# Antibody variants against the sulfurtransferase subunit TusB

This site on TusB, a sulfurtransferase complex subunit from Gammaproteobacteria, poses a problem of mixed chemistry. Leucines, prolines and a phenylalanine lie among charged side chains and loop backbone, so a binder must cover nonpolar surface while compensating any polar group that it strips of water.

The target sequence: MSTTLHILFSAELPPALARLWSPGDSLLLAGAAVTLALRARPDGGQPATALPAPVFALAADVQARGLGERWPAGTPLLEAEDWVRLVTRHDKSLSWS

The starting antibody Fv: VH: QVQLQESGPGLVKPSETLSLTCTVSGFLSSIYKYHWVRQAPGKGLEWLGVITSGGSTNYNTPFTSRLTISVDTSKNQFSLKLSSVTAADTAVYYCARGLNLEFSHWGQGTLVTVSS VL: EIVLTQSPDFQSVTPKEKVTITCRASQSIRTHVHWYQQKPDQSPKLLIKHLFLQASGIPSRFSGSGSGTDFTLTINSLEAEDAATYYCQQSYEFPLTFGQGTKLEIK

Backbone model:
């Protein structure tokens, strides 16, 4: 019953993340990792996401990279208040850099 | 806290164009999306369309031929024009915004009546 | 287009009871479901976003759950001020669509 919020900071999806994934887990893309949502859809037509779901991205990191206008609808953006609520919905968090 | 305020005429004649403006406190941000939603008296909510601060739009299918949503970033406004209105277009019109195509902030709504 | 069907259309409830409202999508919308409360003559208010995340300022008695096509809004221990109409909404694909609404009244 233990749930984990996985927080990914690098633009590289670790294979271990998939092995540690359990029902009720969530993925948060932070820092450079936000670009992973765009690599799955570089030319606007081909959804090929390998990211586990649900997945979220920090709005501040997307905005800092000028990605707001082109941000895909399938990866919801979170503000700081949303991040706090997301953290409190999980038993633990695990950071991946 | 951001505020949205609809403005425009409350009475429109049939066959004419319904025109509304939403004024957003602060500025129009590139990470938010800006929407029009309406509600006919006693009925449910109907999404009309969305615009980004960069001017990209998506309209609900029945409205694609009659609806124009536009943005004026220098005035922090986005607008609705709905042409060739009939009594079926009588509704409360809301402007709204959100990060992810949900509606976290809503205007107070303005009733537009289509009547001769 | 994705149709959202709420159940029930109407429910008369006693304060302090647990209330559930369901929303069924015509196809999988993953976690892209959101819930709104609307009181008479007021704008809708976002309660729950992205399946389970409470919006700012929303009391903890409101929660969302479900998966895929079947979603539930729960009010744990109803308060008198919760009398309102509730809507689900999907953001999985355009056009954005709402459920038909569920009206809660106090007995």
């Amino acid at each position: 019953m233990s749930t984990t919020l996985h927080i990914l900071f690098s633009a590289e999806l670790p294979p271990a993340l998939a092995r540690l994934w359990s029902p009720g887990d969530s993925l948060l893309l932070a820092g450079a990792a936000v670009t992973l949502a765009l690599r799955a859809r570089p030319d606007g037509g081909q959804p090929a996401t390998a990211l586990p779901a649900p997945v979220f991205a920090l709005a501040a990191d997307v905005q800092a990279r000028g990605l707001g206008e082109r941000w895909p609808a399938g990866t919801p953006l979170l503000e700081a208040e949303d991040w706090v609520r997301l953290v409190t919905r999980h038993d633990k968090s695990l950071s991946w850099s | 806290q951001v505020q949205l305020q609809e403005s425009g005429p409350g009475l429109v004649k049939p066959s004419e164009t319904l025109s509304l403006t939403c004024t957003v406190s602060g500025f129009l941000s590139s990470i938010y999306k800006y929407h029009w939603v309406r509600q006919a008296p006693g009925k449910g909510l109907e999404w009309l369309g969305v615009i980004t601060s960069g001017g990209s739009t998506n309209y609900n299918t029945p409205f694609t031929s009659r609806l124009t949503i536009s943005v004026d970033t220098s005035k922090n406004q986005f607008s609705l024009k709905l042409s060739s209105v009939t009594a079926a277009d009588t509704a409360v019109y809301y402007c709204a915004r959100g990060l992810n195509l949900e509606f976290s902030h809503w205007g107070q709504g303005t009733l537009v009546t289509v009547s001769s | 287009e994705i149709v959202l069907t709420q159940s029930p259309d109407f429910q008369s409830v006693t304060p302090k009871e647990k209330v559930t409202i369901t929303c069924r999508a015509s196809q999988s919308i993953r976690t892209h479901v959101h819930w709104y409360q609307q009181k008479p003559d007021q704008s809708p208010k976002l309660l729950i976003k992205h399946l389970f995340l409470q919006a700012s300022g929303i009391p903890s008695r409101f929660s969302g759950s479900g998966s895929g096509t079947d979603f539930t809004l729960t009010i744990n221990s109803l308060e008198a001020e919760d009398a309102a109409t509730y809507y689900c909404q999907q953001s999985y694909e355009f056009p954005l669509t709402f459920g038909q609404g569920t009206k809660l009244e106090i007995k």

All structures and binding effects here are computed, not measured. Antibody residues carry H: or L: for the heavy or light chain and are numbered sequentially along each, while unprefixed residues belong to TusB. Each variant is built on, and compared with, the best design so far, called the incumbent.

Variant 1. H:Ser53→Asp replaces a CDR-H2 serine that hydrogen-bonds to Glu69. In our computational screen, the mutation is predicted to leave binding about unchanged, and the starting design stays. The aspartate finds no steady partner, and H:Gly54 loses its backbone bond to Glu69, suggesting that these two bonds contribute little overall.

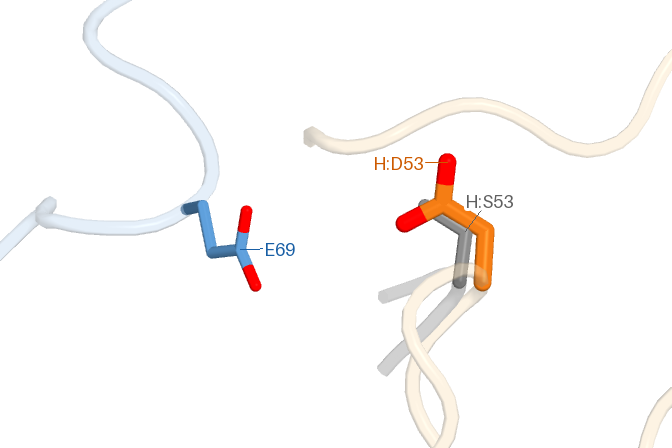
H:Ser53→Asp beside Glu69, with the old side chain gray, the new one orange and target residues blue. Here and below, any dashes link polar atoms that lie close in one sampled model; the text counts only contacts that most of the models share.

Variant 2. H:Asn100→Glu changes a CDR-H3 residue that rests against Pro76 and Leu77 and hydrogen-bonds to the Leu77 backbone. Against the incumbent, this is predicted to make a better binder, and it is carried forward. The glutamate bonds to the Gly74 backbone instead, while H:Leu99 gains contact with Ala59 and Leu78, and L:Leu53 with Leu78. The benefit may come from these leucines settling more closely.

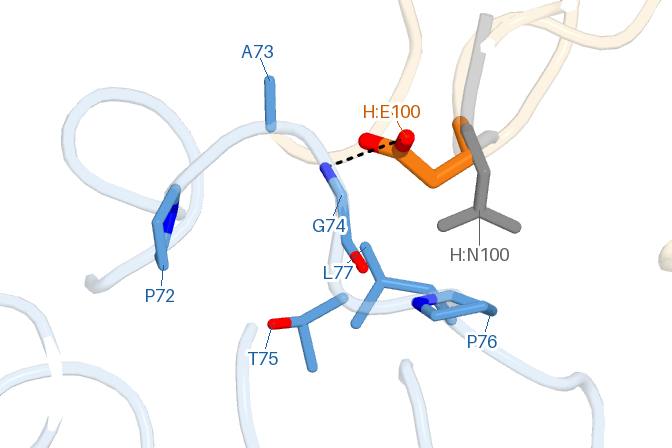
H:Asn100→Glu beside the target loop from Pro72 to Leu77.

Variant 3. H:Ile31→Val + L:Gln54→Leu alters a CDR-H1 isoleucine nestled against Ala59, Val62, Gln63 and Leu77, and a CDR-L2 glutamine that grazes Arg85. The variant is predicted to bind more weakly than the incumbent and is dropped. Valine, one carbon smaller, no longer reaches Ala59, and H:Ser29 loses its hydrogen bond to Gln63. The new leucine still only grazes Arg85, so the heavy-chain mutation seems the likelier cause.

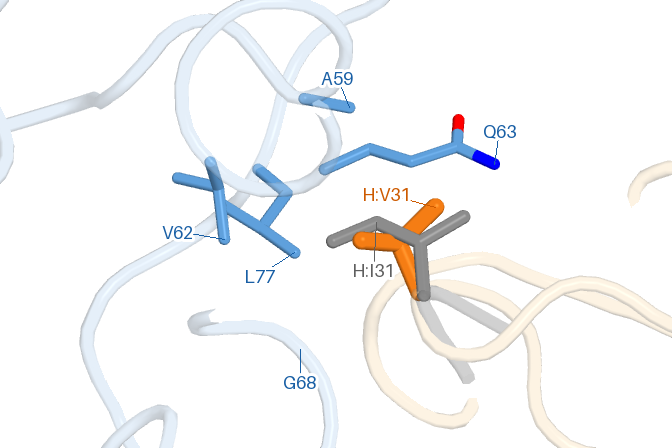
H:Ile31→Val among Ala59, Val62, Gln63 and Leu77.

Variant 4. L:Gln54→Leu alone replaces the glutamine at the edge of Arg85. The screen predicts essentially unchanged binding, so the incumbent stays. The leucine's backbone hydrogen-bonds to Arg85 without evident benefit. This points to H:Ile31→Val as the costly half of variant 3.

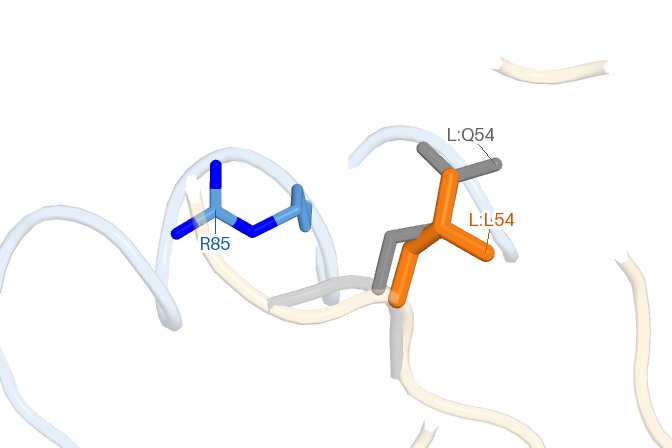
L:Gln54→Leu beside Arg85.

Variant 5. H:Ser53→Lys puts a positive charge in place of the serine bonded to Glu69. The predicted result is a binder about as good as the incumbent, which remains. Lysine only brushes Glu69, and H:Ile31 loses contact with Val62. Opposite charges placed near each other do not necessarily form a salt bridge.

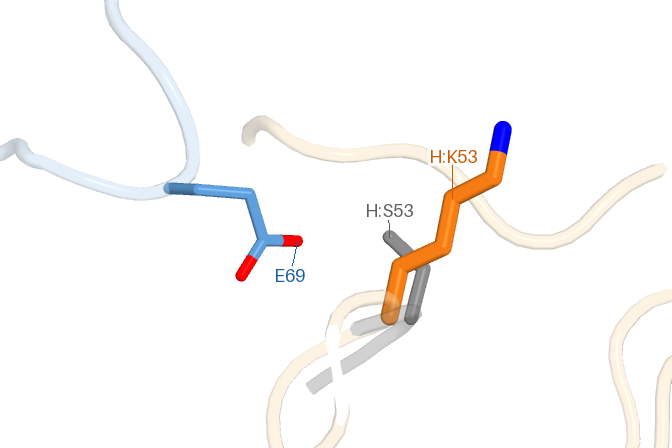
H:Ser53→Lys beside Glu69.

Variant 6. H:Ile31→Asn + H:Leu99→Val changes the isoleucine touching Ala59, Val62, Gln63 and Leu77, and a CDR-H3 leucine touching Ala59, Leu77, Leu78 and Glu79. Modelled binding is far weaker than the incumbent's, and both are discarded. Asparagine keeps only Gln63, and valine only Leu77 and Glu79. The H:Ser29 bond to Gln63 and the L:Leu53 contact with Leu78 also disappear. Lost nonpolar packing probably explains the drop, though neither mutation's share is known.

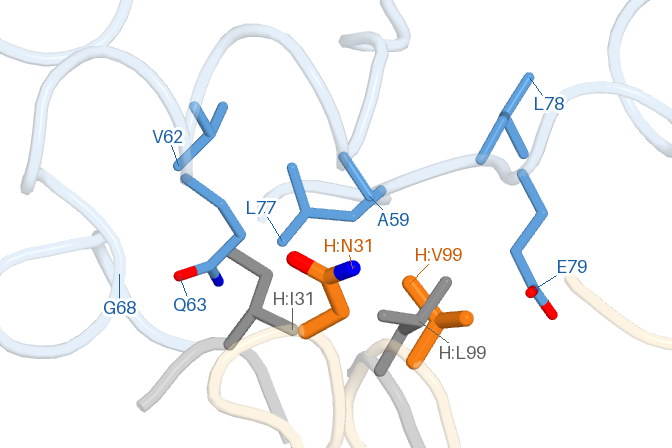
H:Ile31→Asn + H:Leu99→Val with Ala59, Val62, Gln63 and Leu77 to Glu79.

Variant 7. L:Leu53→Phe + L:Ser56→Pro changes two CDR-L2 residues: the leucine lies against Phe56, Leu78, Arg85 and Leu86, and the serine skims Arg85. Our screen predicts that the pair weakens binding, so it is set aside. Phenylalanine trades Arg85 for Asp82, and proline makes no lasting contact. Elsewhere, H:Ile31 loses Val62, H:Leu99 loses Leu78 and L:Phe52 loses Phe56, as though the larger ring wedges the surfaces apart.

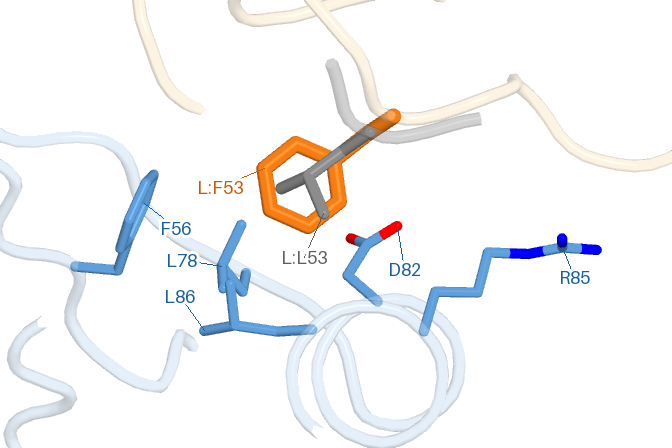
L:Leu53→Phe among Phe56, Leu78, Asp82, Arg85 and Leu86.

Variant 8. L:Leu53→Trp + L:Gln54→Asn replaces that same packed leucine and the glutamine bordering Arg85. Against the incumbent, this is predicted to give a far poorer binder, and it is not kept. No reliable bound arrangement emerges, so new contacts cannot be described. Tryptophan may be too bulky here, consistent with variant 7, but neither ring is tested alone.

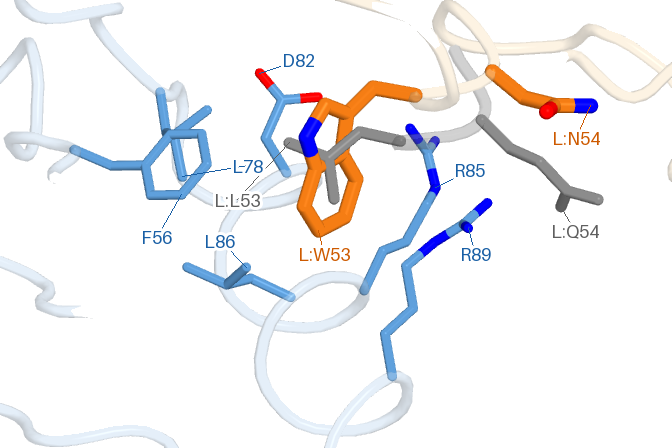
L:Leu53→Trp + L:Gln54→Asn with Phe56, Leu78, Arg85 and Leu86.

Variant 9. H:Ser30→Gln lengthens a CDR-H1 residue sitting against Gly68 and Glu69. Variant and incumbent are predicted to bind about equally, and serine stays. Glutamine hardly touches either residue, while H:Glu100 gains contact with Thr75. Its flexibility may let the glutamine turn toward solvent at little cost.

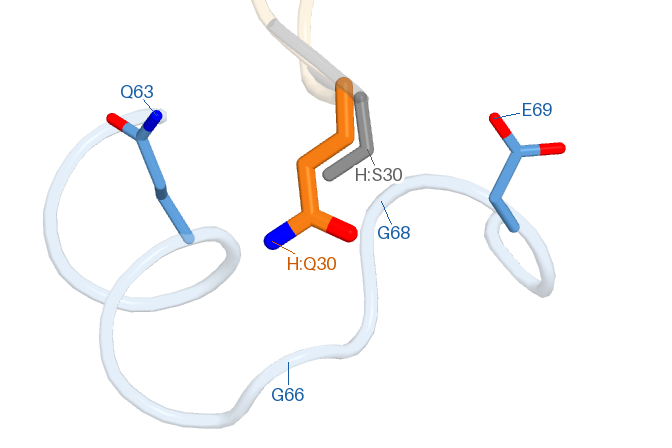
H:Ser30→Gln near Gly68 and Glu69.

Variant 10. H:Ser53→Lys + L:Ser56→Pro replaces the serines that bond to Glu69 and skim Arg85, respectively. The screen predicts little change in binding, and neither is adopted. Lysine again brushes Glu69, proline meets Glu81, and H:Ile31 loses Val62. Proline appears tolerated, which strengthens the case against L:Leu53→Phe in variant 7.

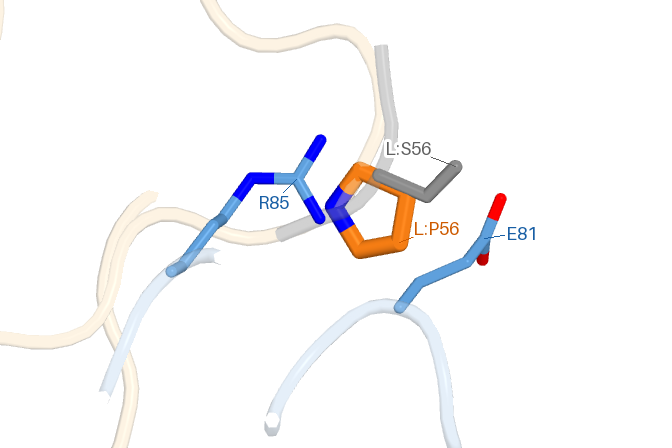
L:Ser56→Pro near Glu81 and Arg85.

Variant 11. H:Ser30→Trp puts an indole where serine meets Gly68 and Glu69. This is predicted to leave a much poorer binder than the incumbent and is rejected. Tryptophan touches Gly66 and Glu69, a shift too modest to explain the loss. Perhaps a large, rigid ring cannot move aside as glutamine can.

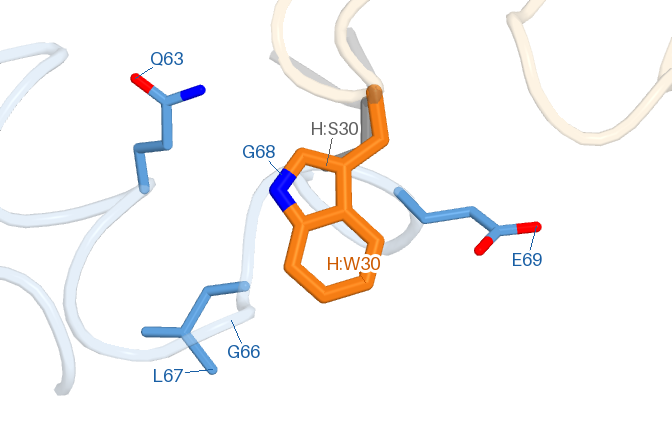
H:Ser30→Trp beside Gly66 to Glu69.

Variant 12. H:Ser56→Lys + H:Glu100→Ser changes a CDR-H2 serine with no steady contact and the glutamate bonded to the Gly74 backbone. The variant is predicted to bind more tightly and becomes the incumbent. H:Ser100 fits against Pro76 and bonds to the Leu77 backbone, while H:Lys56 just reaches Glu69. Both mutations make the antibody more positive, which may suit the site's acidic residues, but neither can be credited alone.

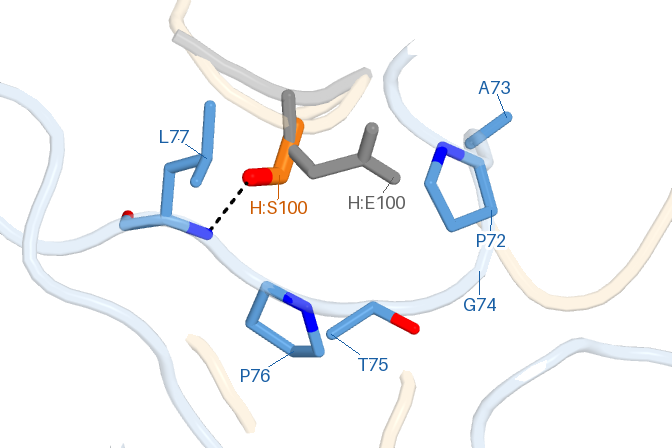
H:Glu100→Ser beside Gly74, Pro76 and Leu77.

Variant 13. H:Gly54→Ser adds a side chain to the CDR-H2 glycine whose backbone bonds to Glu69. In the screen, predicted binding stays about the same, and glycine is retained. Serine hydrogen-bonds to Glu69, H:Lys56 forms a salt bridge with it, and H:Ile31 gains Ala59, but H:Thr52 loses its bond to Glu69. The carboxylate seems to exchange partners with little net gain.

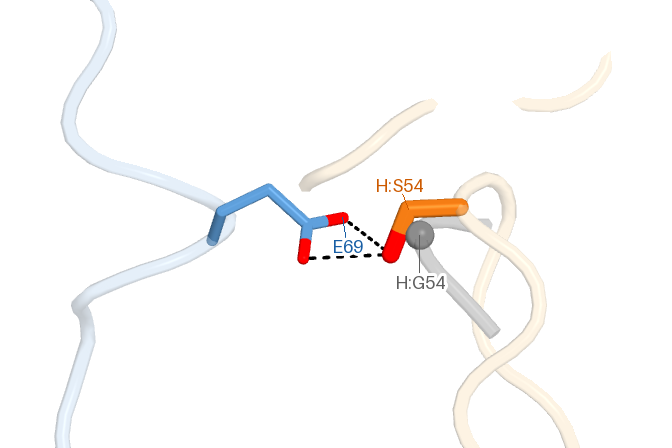
H:Gly54→Ser beside Glu69.

Variant 14. H:Ile31→Glu replaces the isoleucine, which in this incumbent rests only on Gln63. The prediction is a poorer binder, so isoleucine stays. Glutamate touches Ala59 as well as Gln63, but H:Ser29 loses its Gln63 bond and H:Ser30 its Gly68 contact. A charge probably fits badly on this partly nonpolar surface and unsettles CDR-H1.

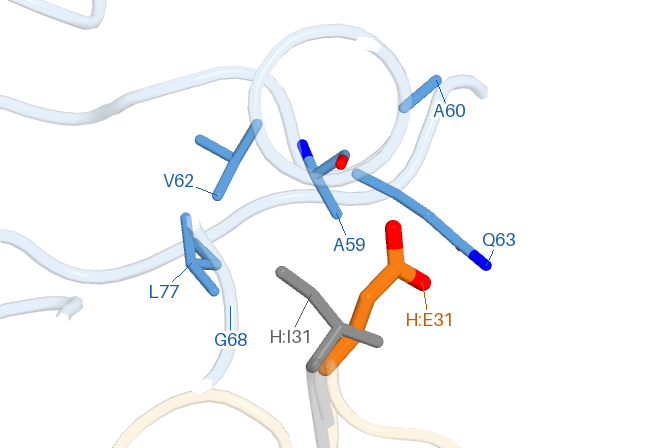
H:Ile31→Glu among Ala59, Val62, Gln63 and Leu77.

Variant 15. H:Ser100→Asn restores the starting residue where serine touches Pro76 and bonds to the Leu77 backbone. Computed binding is far weaker than the incumbent's, and serine is kept. Asparagine preserves both interactions and also leans on Leu77, yet H:Leu99 loses Leu78, and hydrogen bonds vanish from H:Thr52 to Glu69 and from L:His32 to the Gly74 backbone. Size alone is an unlikely cause, since the larger glutamate also outranks asparagine. Asparagine's shape may instead hold its neighbours away from the target.

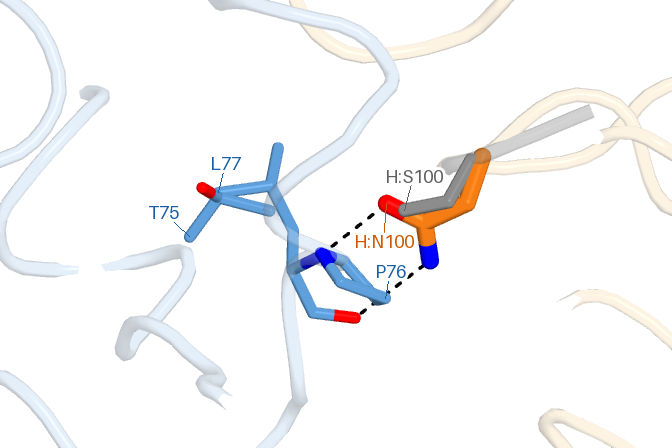
H:Ser100→Asn beside Thr75, Pro76 and Leu77.

Variant 16. L:Thr31→Tyr enlarges a CDR-L1 residue that scarcely reaches Pro54. Our screen predicts that it strengthens binding, and it is carried forward. Tyrosine lies against Pro54, Phe56 and Pro76 and hydrogen-bonds to the Val55 backbone. L:Phe52 gains Pro54, while L:His32 trades its Gly74 bond for contact with Pro76. Tyrosine probably suits this spot because aromatic rings pack well with proline and phenylalanine, while its hydroxyl can satisfy exposed backbone.

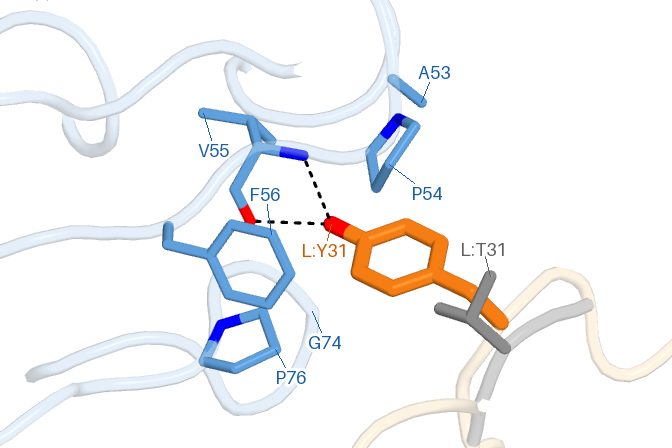
L:Thr31→Tyr with Pro54, Val55, Phe56 and Pro76.

Variant 16 is the best design overall, differing from the start by H:Ser56→Lys + H:Asn100→Ser + L:Thr31→Tyr. It is predicted to bind far better than the start, with a confidently modelled interface.

Its sequence: VH: QVQLQESGPGLVKPSETLSLTCTVSGFLSSIYKYHWVRQAPGKGLEWLGVITSGGKTNYNTPFTSRLTISVDTSKNQFSLKLSSVTAADTAVYYCARGLSLEFSHWGQGTLVTVSS VL: EIVLTQSPDFQSVTPKEKVTITCRASQSIRYHVHWYQQKPDQSPKLLIKHLFLQASGIPSRFSGSGSGTDFTLTINSLEAEDAATYYCQQSYEFPLTFGQGTKLEIK

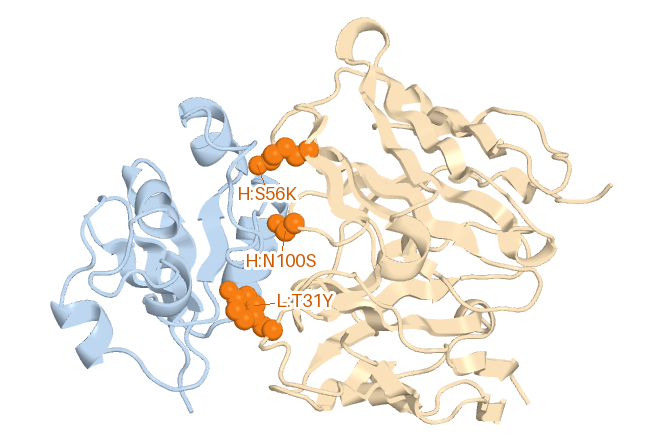
The final complex, with TusB pale blue, the antibody pale orange and side chains that differ from the start as orange spheres.

The predictions favor close packing over the target's nonpolar surface. That means tyrosine at L:31 against Pro54, Phe56 and Pro76, isoleucine at H:31 and, judging from paired mutations, leucines at H:99 and L:53 around Leu78. At H:100 they favor serine, bonded to the Leu77 backbone, with glutamate also preferable to asparagine. L:His50 and L:Phe52 help cover Phe56, H:Tyr32 bonds to Glu79 and L:Lys49 pairs with Asp82, though no variant tests these four.

Substitutions at H:53 and H:54 around Glu69 make little predicted difference, and the contribution of H:Lys56 remains unresolved. The predictions argue against smaller or polar residues at H:31, tryptophan at H:30, asparagine at H:100 and, probably, aromatic bulk at L:53.